# Point changes in a minibinder against a Cupriavidus antibiotic biosynthesis monooxygenase

The target was an antibiotic biosynthesis monooxygenase from an unclassified Cupriavidus, possibly a single domain of that protein.

Target sequence: MKPIAIIATITADPGAEAAVRDALMTAVPLVRQEPGCERYELLADIVNERSYVMVERWHSESDLEAHTKSPAFTQLASALAGIAKLSISRLTPMA

Starting binder, 64 residues: MSKKEKKERKKRIRKQIKNTLAFIEQIKEMLEDPSVPENEKAMLRMMKDALEDVVMDLEMALSQ

Structure prediction before any mutation:
């Protein structure tokens, strides 16, 4: 069983900051209840006020795959469509 | 469920399909971008496949 870390940077289009923040805030408690979610922490970039970071830890590949099909994920994806840009890194935890 | 409730349910499903398809198109554009790192593309492919399955399920629900 190999844990997976995710760093997602979400940058709101100008004027969409509140909508993006609210969508991310709504997702946090829902995703944290999902099987295998070990961390789901929302961070605000202190320099770029339109940029947010989600720090994630998943117990396994299977748990991450199930997350991508979950209602919380699909609702978040739907809310961000067309108003935010994404950068997502898949990483192996080392420490 | 009333006729009004069925109509509103279908309207919500159509909106979700439209938004999900728009997100899938955004992912496809990122997958064609050579500046996007491969580890990001691997995650994007997983997300795209999952969202395509969600759209298919929603389309089946809409036809009922």
């Amino acid at each position: 069983m190999k844990p997976i870390a995710i760093i997602a940077t979400i940058t709101a289009d100008p004027g969409a900051e509140a909508a993006v923040r609210d969508a991310l805030m709504t997702a946090v408690p829902l995703v944290r209840q999902e099987p295998g979610c070990e961390r789901y922490e929302l961070l605000a970039d202190i320099v770029n006020e339109r940029s947010y970071v989600m720090v994630e830890r998943w117990h396994s590949e299977s748990d991450l795959e199930a997350h991508t099909k979950s209602p919380a994920f699909t609702q978040l994806a739907s809310a961000l469509a067309g108003i935010a840009k994404l950068s997502i890194s898949r990483l192996t935890p080392m420490a | 469920m009333s006729k009004k409730e069925k109509k509103e349910r279908k309207k919500r499903i159509r909106k979700q399909i439209k938004n999900t398809l728009a997100f899938i198109e955004q992912i496809k554009e990122m997958l064609e971008d050579p500046s996007v790192p491969e580890n990001e593309k691997a995650m994007l492919r997983m997300m795209k496949d999952a969202l395509e399955d969600v759209v298919m399920d929603l389309e089946m629900a809409l036809s009922q």

The site on the target comprised helical residues between E61 and L80, the loop residues A81 and G82, and the strand residues I6, A84 and L86 to R90. All structures and changes in binding described here were computed, and none was measured.

Each variant carried one change in the binder and was compared with the best design up to that point, called the reference. The starting binder was the first reference, and it could not be placed on the target with confidence.

## 1. M43F

Relative to the reference, M43F was predicted to bind worse. The change replaced a flexible methionine in the binder's second helix with a rigid aromatic ring. Neither design had a reliable pose, so the loss could not be traced to any contact.

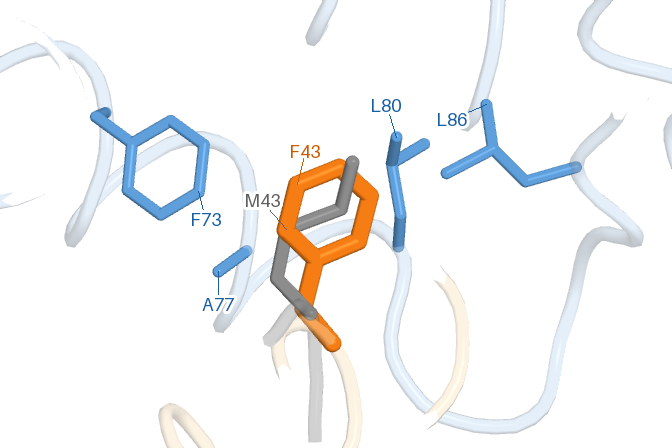
M43F near target F73, A77, L80 and L86, with the old binder laid onto the new pose, the old side chain in gray, the new one in orange and target residues in blue. Only one of the repeated predictions is pictured each time, with dashes for its possible hydrogen bonds; the text follows the consensus of the predictions, so the two can differ.

## 2. A50D

The A50D variant was expected to bind the target less well. Aspartate added bulk and a negative charge where the second helix had carried only a methyl group. The binder's placement remained uncertain, leaving open whether size or charge was responsible.

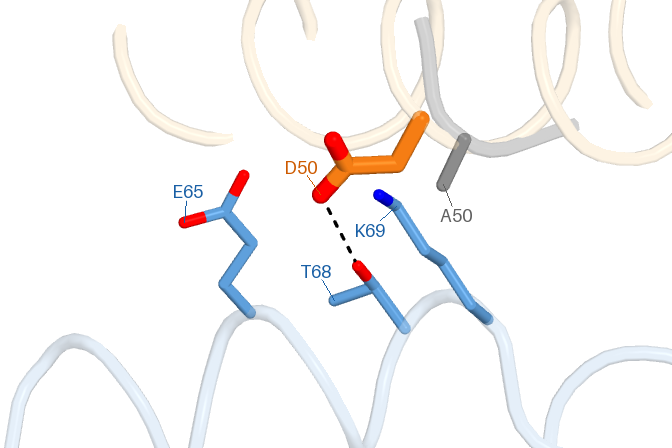
A50D, shown with target E65, T68 and K69.

## 3. E40G

E40G was unfavorable for predicted binding. It removed an acidic side chain from the second helix and made the backbone more flexible. Glycine generally weakens helices, but no dependable contacts were available to explain the result.

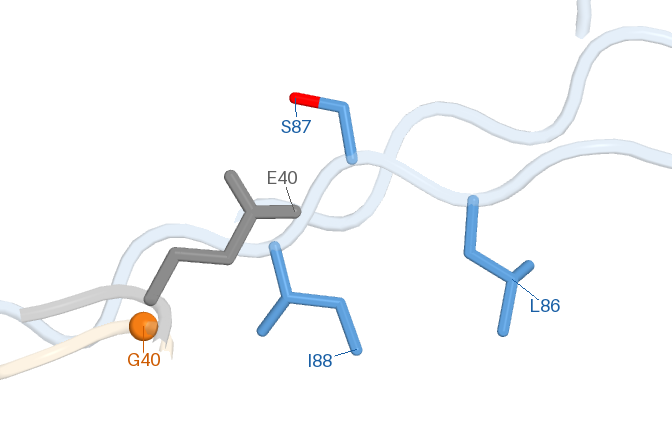
E40G beside target L86, S87 and I88.

## 4. Q26I

When Q26I was introduced into the reference, predicted binding declined. In the binder's first helix, an amide able to donate and accept hydrogen bonds gave way to a branched hydrocarbon. The pose was unresolved with either residue, and the cause could not be assigned.

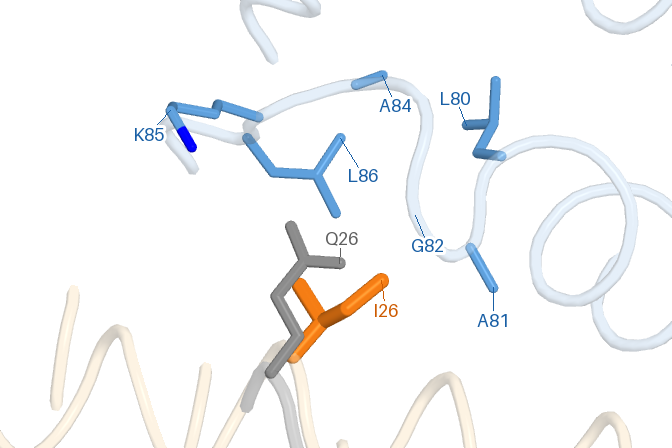
Q26I with target L80, A81, G82, A84, K85 and L86.

## 5. F23Y

Compared with the reference, F23Y was computed to bind more weakly. Tyrosine kept the aromatic ring in the first helix and added a hydroxyl at its tip. Such a group is costly to bury without a partner, although the models were too uncertain to show whether that applied here.

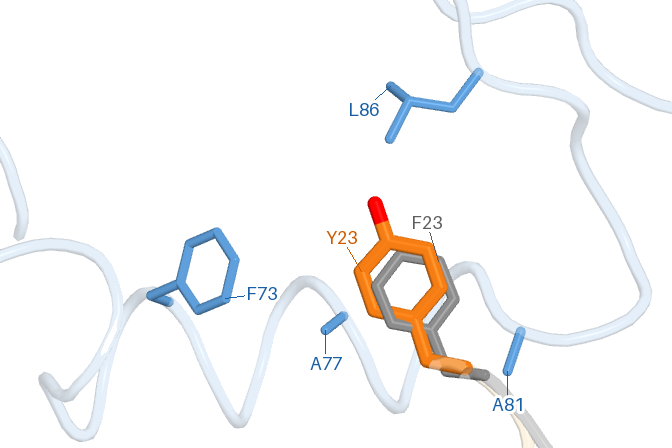
F23Y alongside target F73, A77, A81 and L86.

## 6. F23W

The F23W variant also had poorer predicted binding. Tryptophan enlarged the ring system without producing a well-defined complex. Taken with tyrosine, it suggested that this position gained nothing from an aromatic group larger or more polar than phenylalanine.

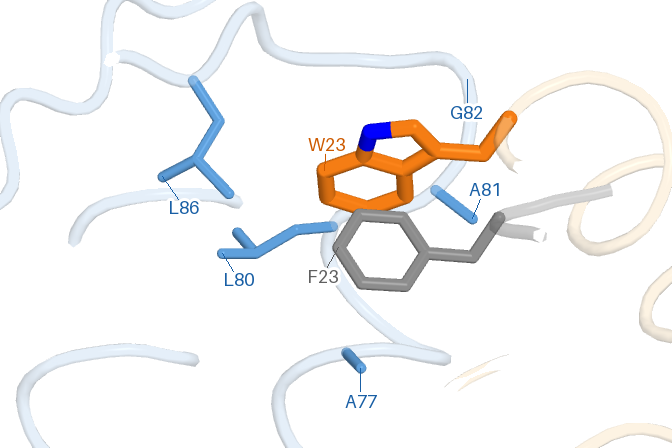
F23W, shown with target A77, L80, A81, G82 and L86.

## 7. E40P

E40P was predicted to be unfavorable for binding. Like glycine, proline removed the charge and is poorly suited to most helical positions, in its case because it lacks a backbone NH. No trustworthy pose emerged to distinguish these effects.

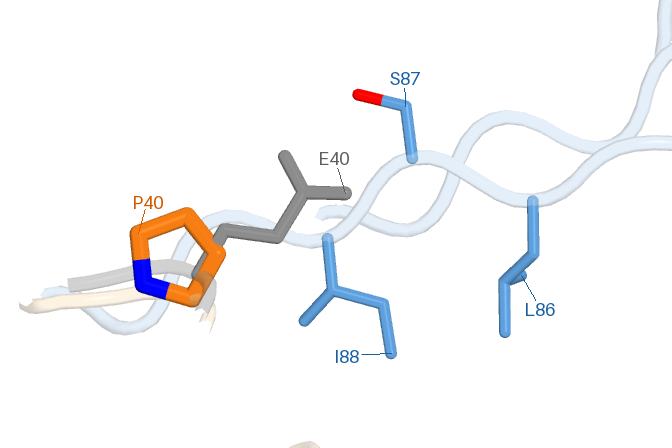
E40P next to target L86, S87 and I88.

## 8. E40S

With E40S in the reference, modelled binding fell. Serine kept the position polar but was short and uncharged, and the binder's placement stayed unclear. Glycine, proline and serine had all fared worse than glutamate, hinting that its length, charge or helical preference was useful.

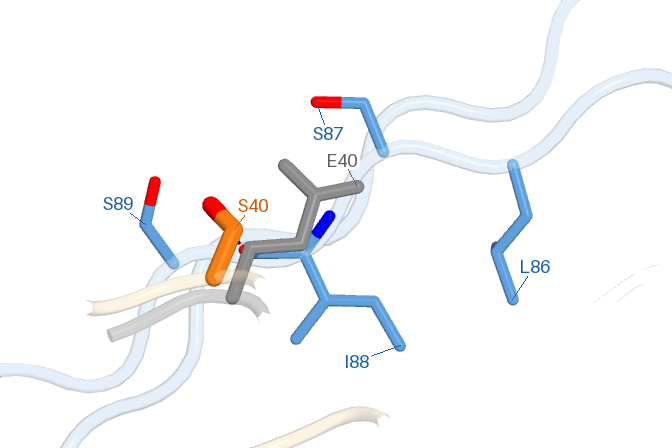
E40S with target L86, S87, I88 and S89.

## 9. L51I

Relative to the reference, L51I was expected to bind worse. The change kept the size and hydrophobicity of this second-helix residue but moved its branch next to the backbone, which helices accommodate less readily. No reliable interface was available to test that explanation, and the starting binder remained the reference.

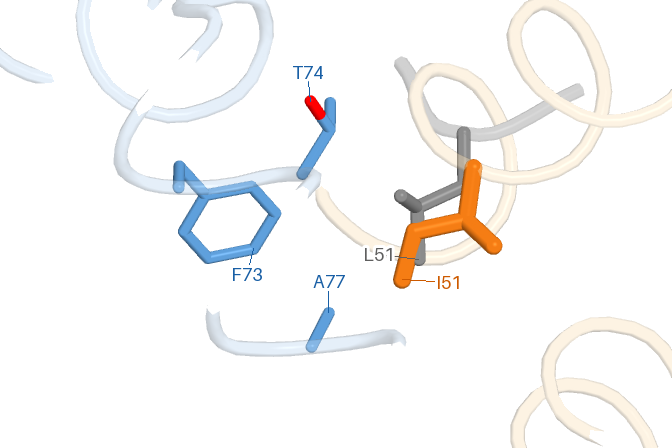
L51I near target F73, T74 and A77.

## 10. A22Q

The A22Q variant was predicted to bind the target far better. The binder now adopted a confident pose, in which Q22 of the first helix lay against A81 in the target's loop. Glutamine's longer side chain may have supplied packing that alanine could not, although this contact alone did not readily explain so large a gain. A22Q was carried forward as the new reference.

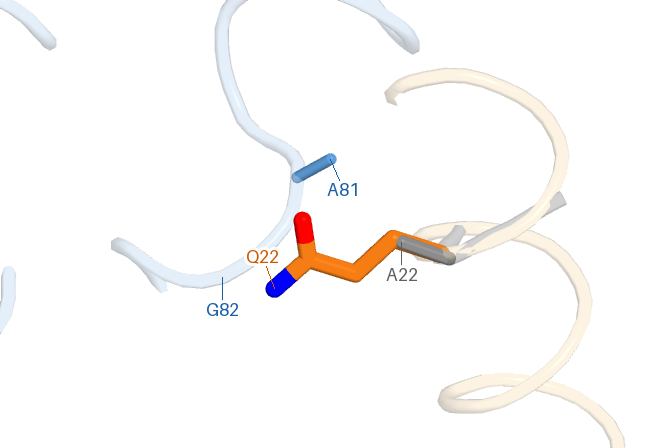
A22Q beside target A81 and G82.

## 11. Q26L

Q26L was strongly unfavorable for predicted binding. In the reference, binder Q26 hydrogen-bonded to the backbone of target G82 and A84, where the loop leads into a strand. Leucine has no side-chain group that can form such bonds, and the variant lost its defined pose. Together with the earlier isoleucine result, this suggested that the position needed a polar group able to pair with the target's backbone.

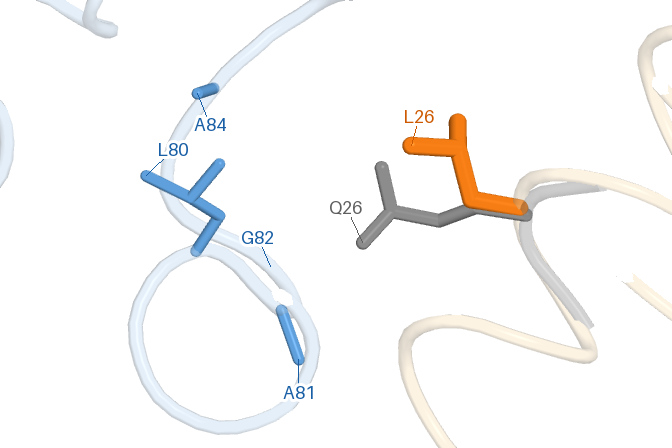
Q26L with target L80, A81, G82 and A84, the variant laid onto the earlier design's pose.

## 12. D53A

When D53A was introduced into the reference, predicted binding declined sharply. D53, in the binder's second helix, had formed a salt bridge with target K69. Alanine removed the negative charge, and the binder could no longer be placed reliably. The charge pairing had plausibly helped to hold this part of the helix against the target.

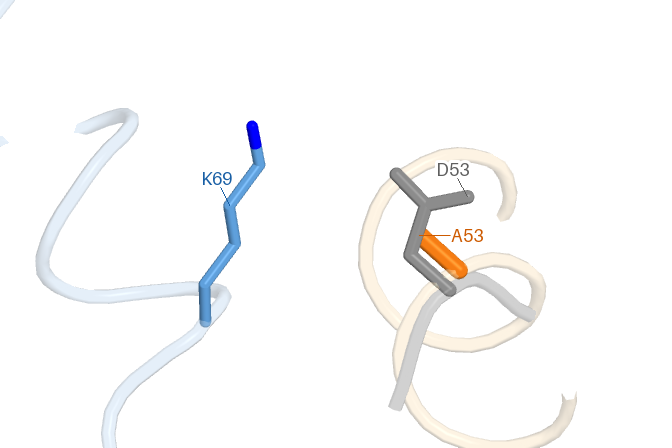
D53A and target K69.

## 13. N19Q

Against the reference, N19Q was computed to bind far worse. N19, in the first helix, had rested against target S78 and hydrogen-bonded to it. Glutamine retained the amide but extended it by a methylene group, and the pose became uncertain. Because the chemistry was otherwise the same, the likely problem was a side chain too long for the space beside the serine.

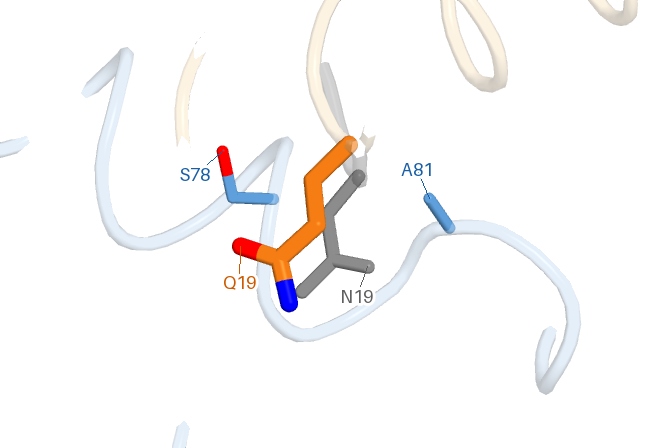
N19Q near target S78 and A81.

## 14. A50G

The A50G variant was expected to bind the target better. Binder A50 had packed against target T68 and K69, whereas glycine only grazed them, so the gain did not come from added contact at this position. Removing the methyl group may have relieved crowding between the binder and target helices, a reading consistent with the earlier loss from the larger aspartate. A50G was retained alongside A22Q in the new reference.

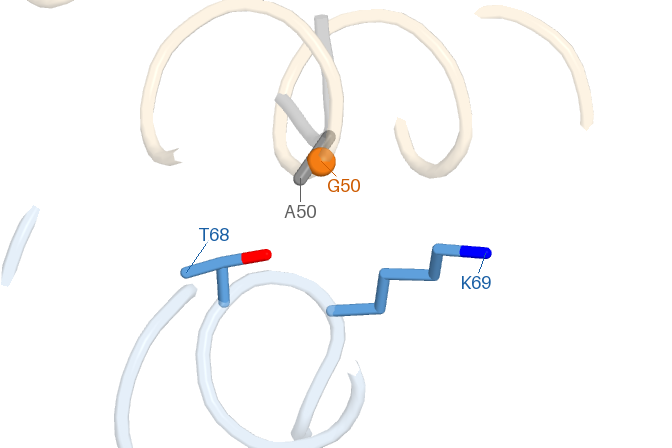
A50G against target T68 and K69.

## 15. E40V

E40V was highly unfavorable for computed binding. Binder E40 had lain against I88 on the target's strand, and with valine no dependable pose remained. A hydrophobic residue might seem a natural partner for isoleucine, but valine is short and branched near the backbone. Like glycine, proline and serine, it lacked glutamate's reach, charge and helical preference, any of which could have mattered.

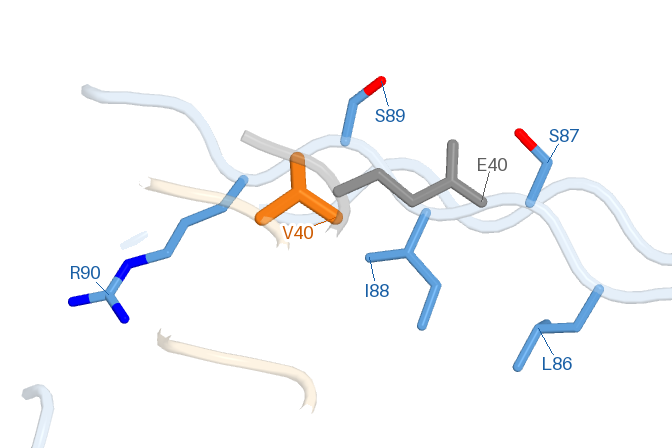
E40V with target L86, S87, I88, S89 and R90.

## 16. Q22N

On introducing Q22N into the reference, predicted binding dropped. Binder Q22 had packed against target A81, while the shorter asparagine made only marginal contact with it. The amide was preserved, so reach appeared to be the important property, in agreement with the earlier advantage of glutamine over alanine.

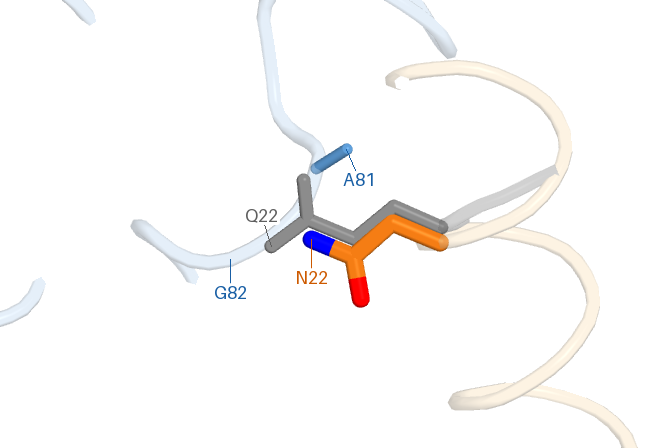
Q22N beside target A81 and G82.

## 17. M43I

Relative to the reference, M43I was predicted to bind about the same. Binder M43 sat against a hydrophobic patch formed by target I6, L64 and I88. Isoleucine kept these contacts and also touched target R90, with no evident benefit. The patch seemed to accept either aliphatic shape, whereas the bulkier phenylalanine had fared worse in the starting binder. Methionine was kept.

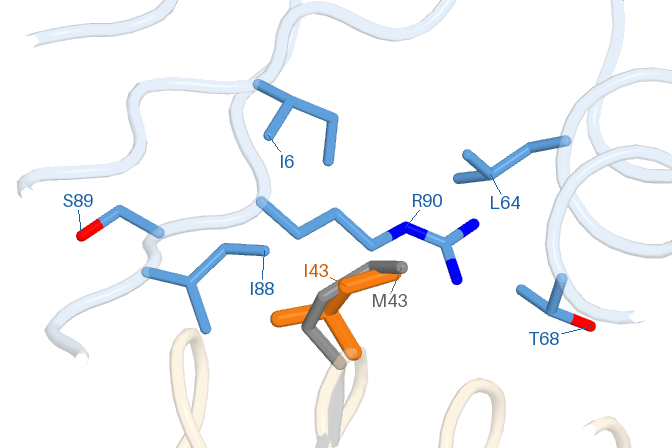
M43I among target I6, L64, T68, I88, S89 and R90.

## 18. M46F

The M46F variant was modelled as binding the target far worse. M46, in the binder's second helix, had stretched along a target helix, contacting E61, L64, E65 and T68. With phenylalanine, the complex was no longer well defined. An unbranched, flexible chain could presumably follow this partly polar surface in a way that a broad, rigid ring could not.

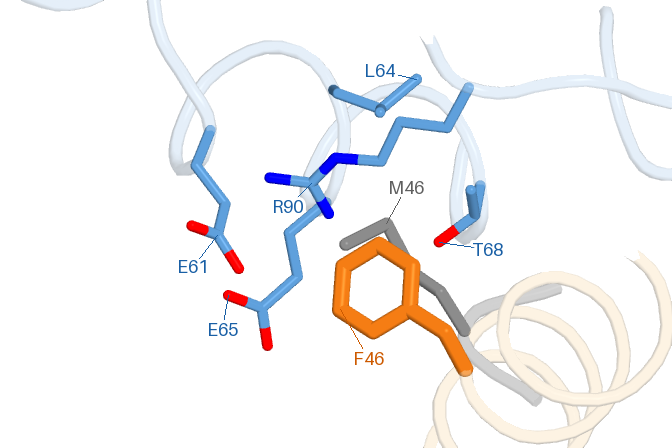
M46F with target E61, L64, E65, T68 and R90.

## 19. V54A

V54A was favorable for predicted binding. Valine and alanine at this second-helix position both packed against target K69 and T74, so the contacts did not account for the gain. Alanine's smaller size may have eased the fit, or its stronger helical preference may have steadied the binder. The change was carried forward.

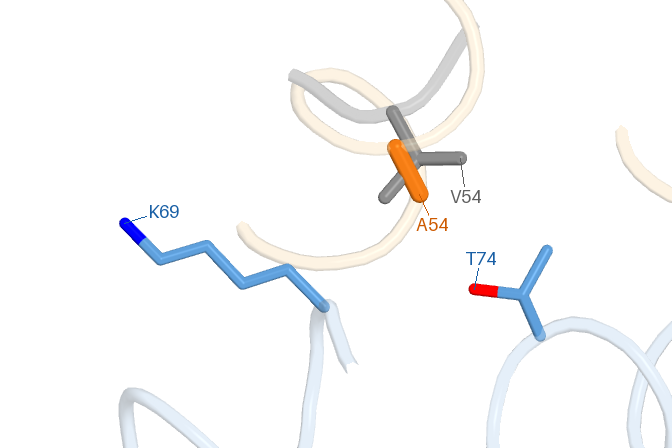
V54A near target K69 and T74.

## The final design

The best design overall combined A22Q, A50G and V54A. It had a confidently modelled interface and was predicted to bind far better than the starting binder.

Final sequence: MSKKEKKERKKRIRKQIKNTLQFIEQIKEMLEDPSVPENEKAMLRMMKDGLEDAVMDLEMALSQ

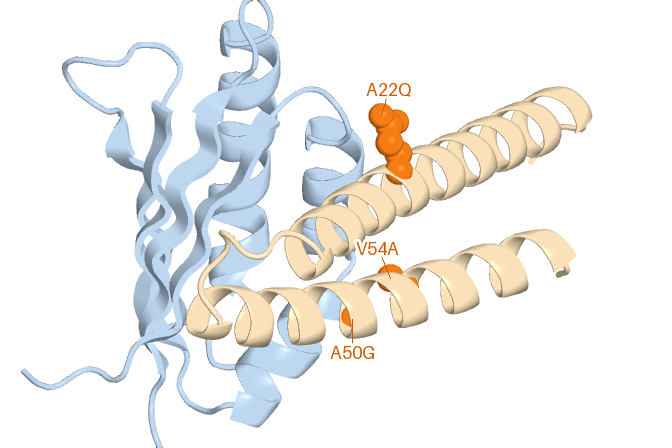
The whole final complex, with the target in pale blue, the binder in pale orange and the side chains that differ from the start as orange spheres.

## What the predictions favored

On the binder's first helix, the predictions favored polar side chains of particular lengths: asparagine at 19 against target S78, glutamine at 22 against target A81, and glutamine at 26 to hydrogen-bond with the backbone of target G82 and A84. Binder N19 still packed against the serine in the final model, although its earlier hydrogen bond was absent. Among these polar residues, binder F23 covered target A77, L80, A81 and L86.

On the second helix, they favored aliphatic residues over the target's hydrophobic surface. Methionine or isoleucine at 43 suited target I6, L64 and I88, and methionine at 46 suited the helix from target E61 to T68. Binder L51 packed against target F73, T74 and A77 and made a backbone-to-backbone hydrogen bond with target T68. Binder L44 and M47 both met target I88, and M47 also met F73, but neither was varied.

Acidic residues were preferred at binder positions 40 and 53. In the final model, E40 hydrogen-bonded to target S87 and lay against I88, while D53 contacted target K69 without the salt bridge seen earlier. Small residues were preferred facing target T68, K69 and T74, with glycine at binder position 50 and alanine at 54.

The predictions argued most strongly against lengthening binder residue 19, making 26 hydrophobic, placing valine at 40 or an aromatic ring at 46, and removing the acid at 53. They also disfavored shortening Q22. Larger rings at 23, phenylalanine at 43, aspartate at 50 and isoleucine at 51 were unfavorable too, though these were tested only before the binder had a reliable pose.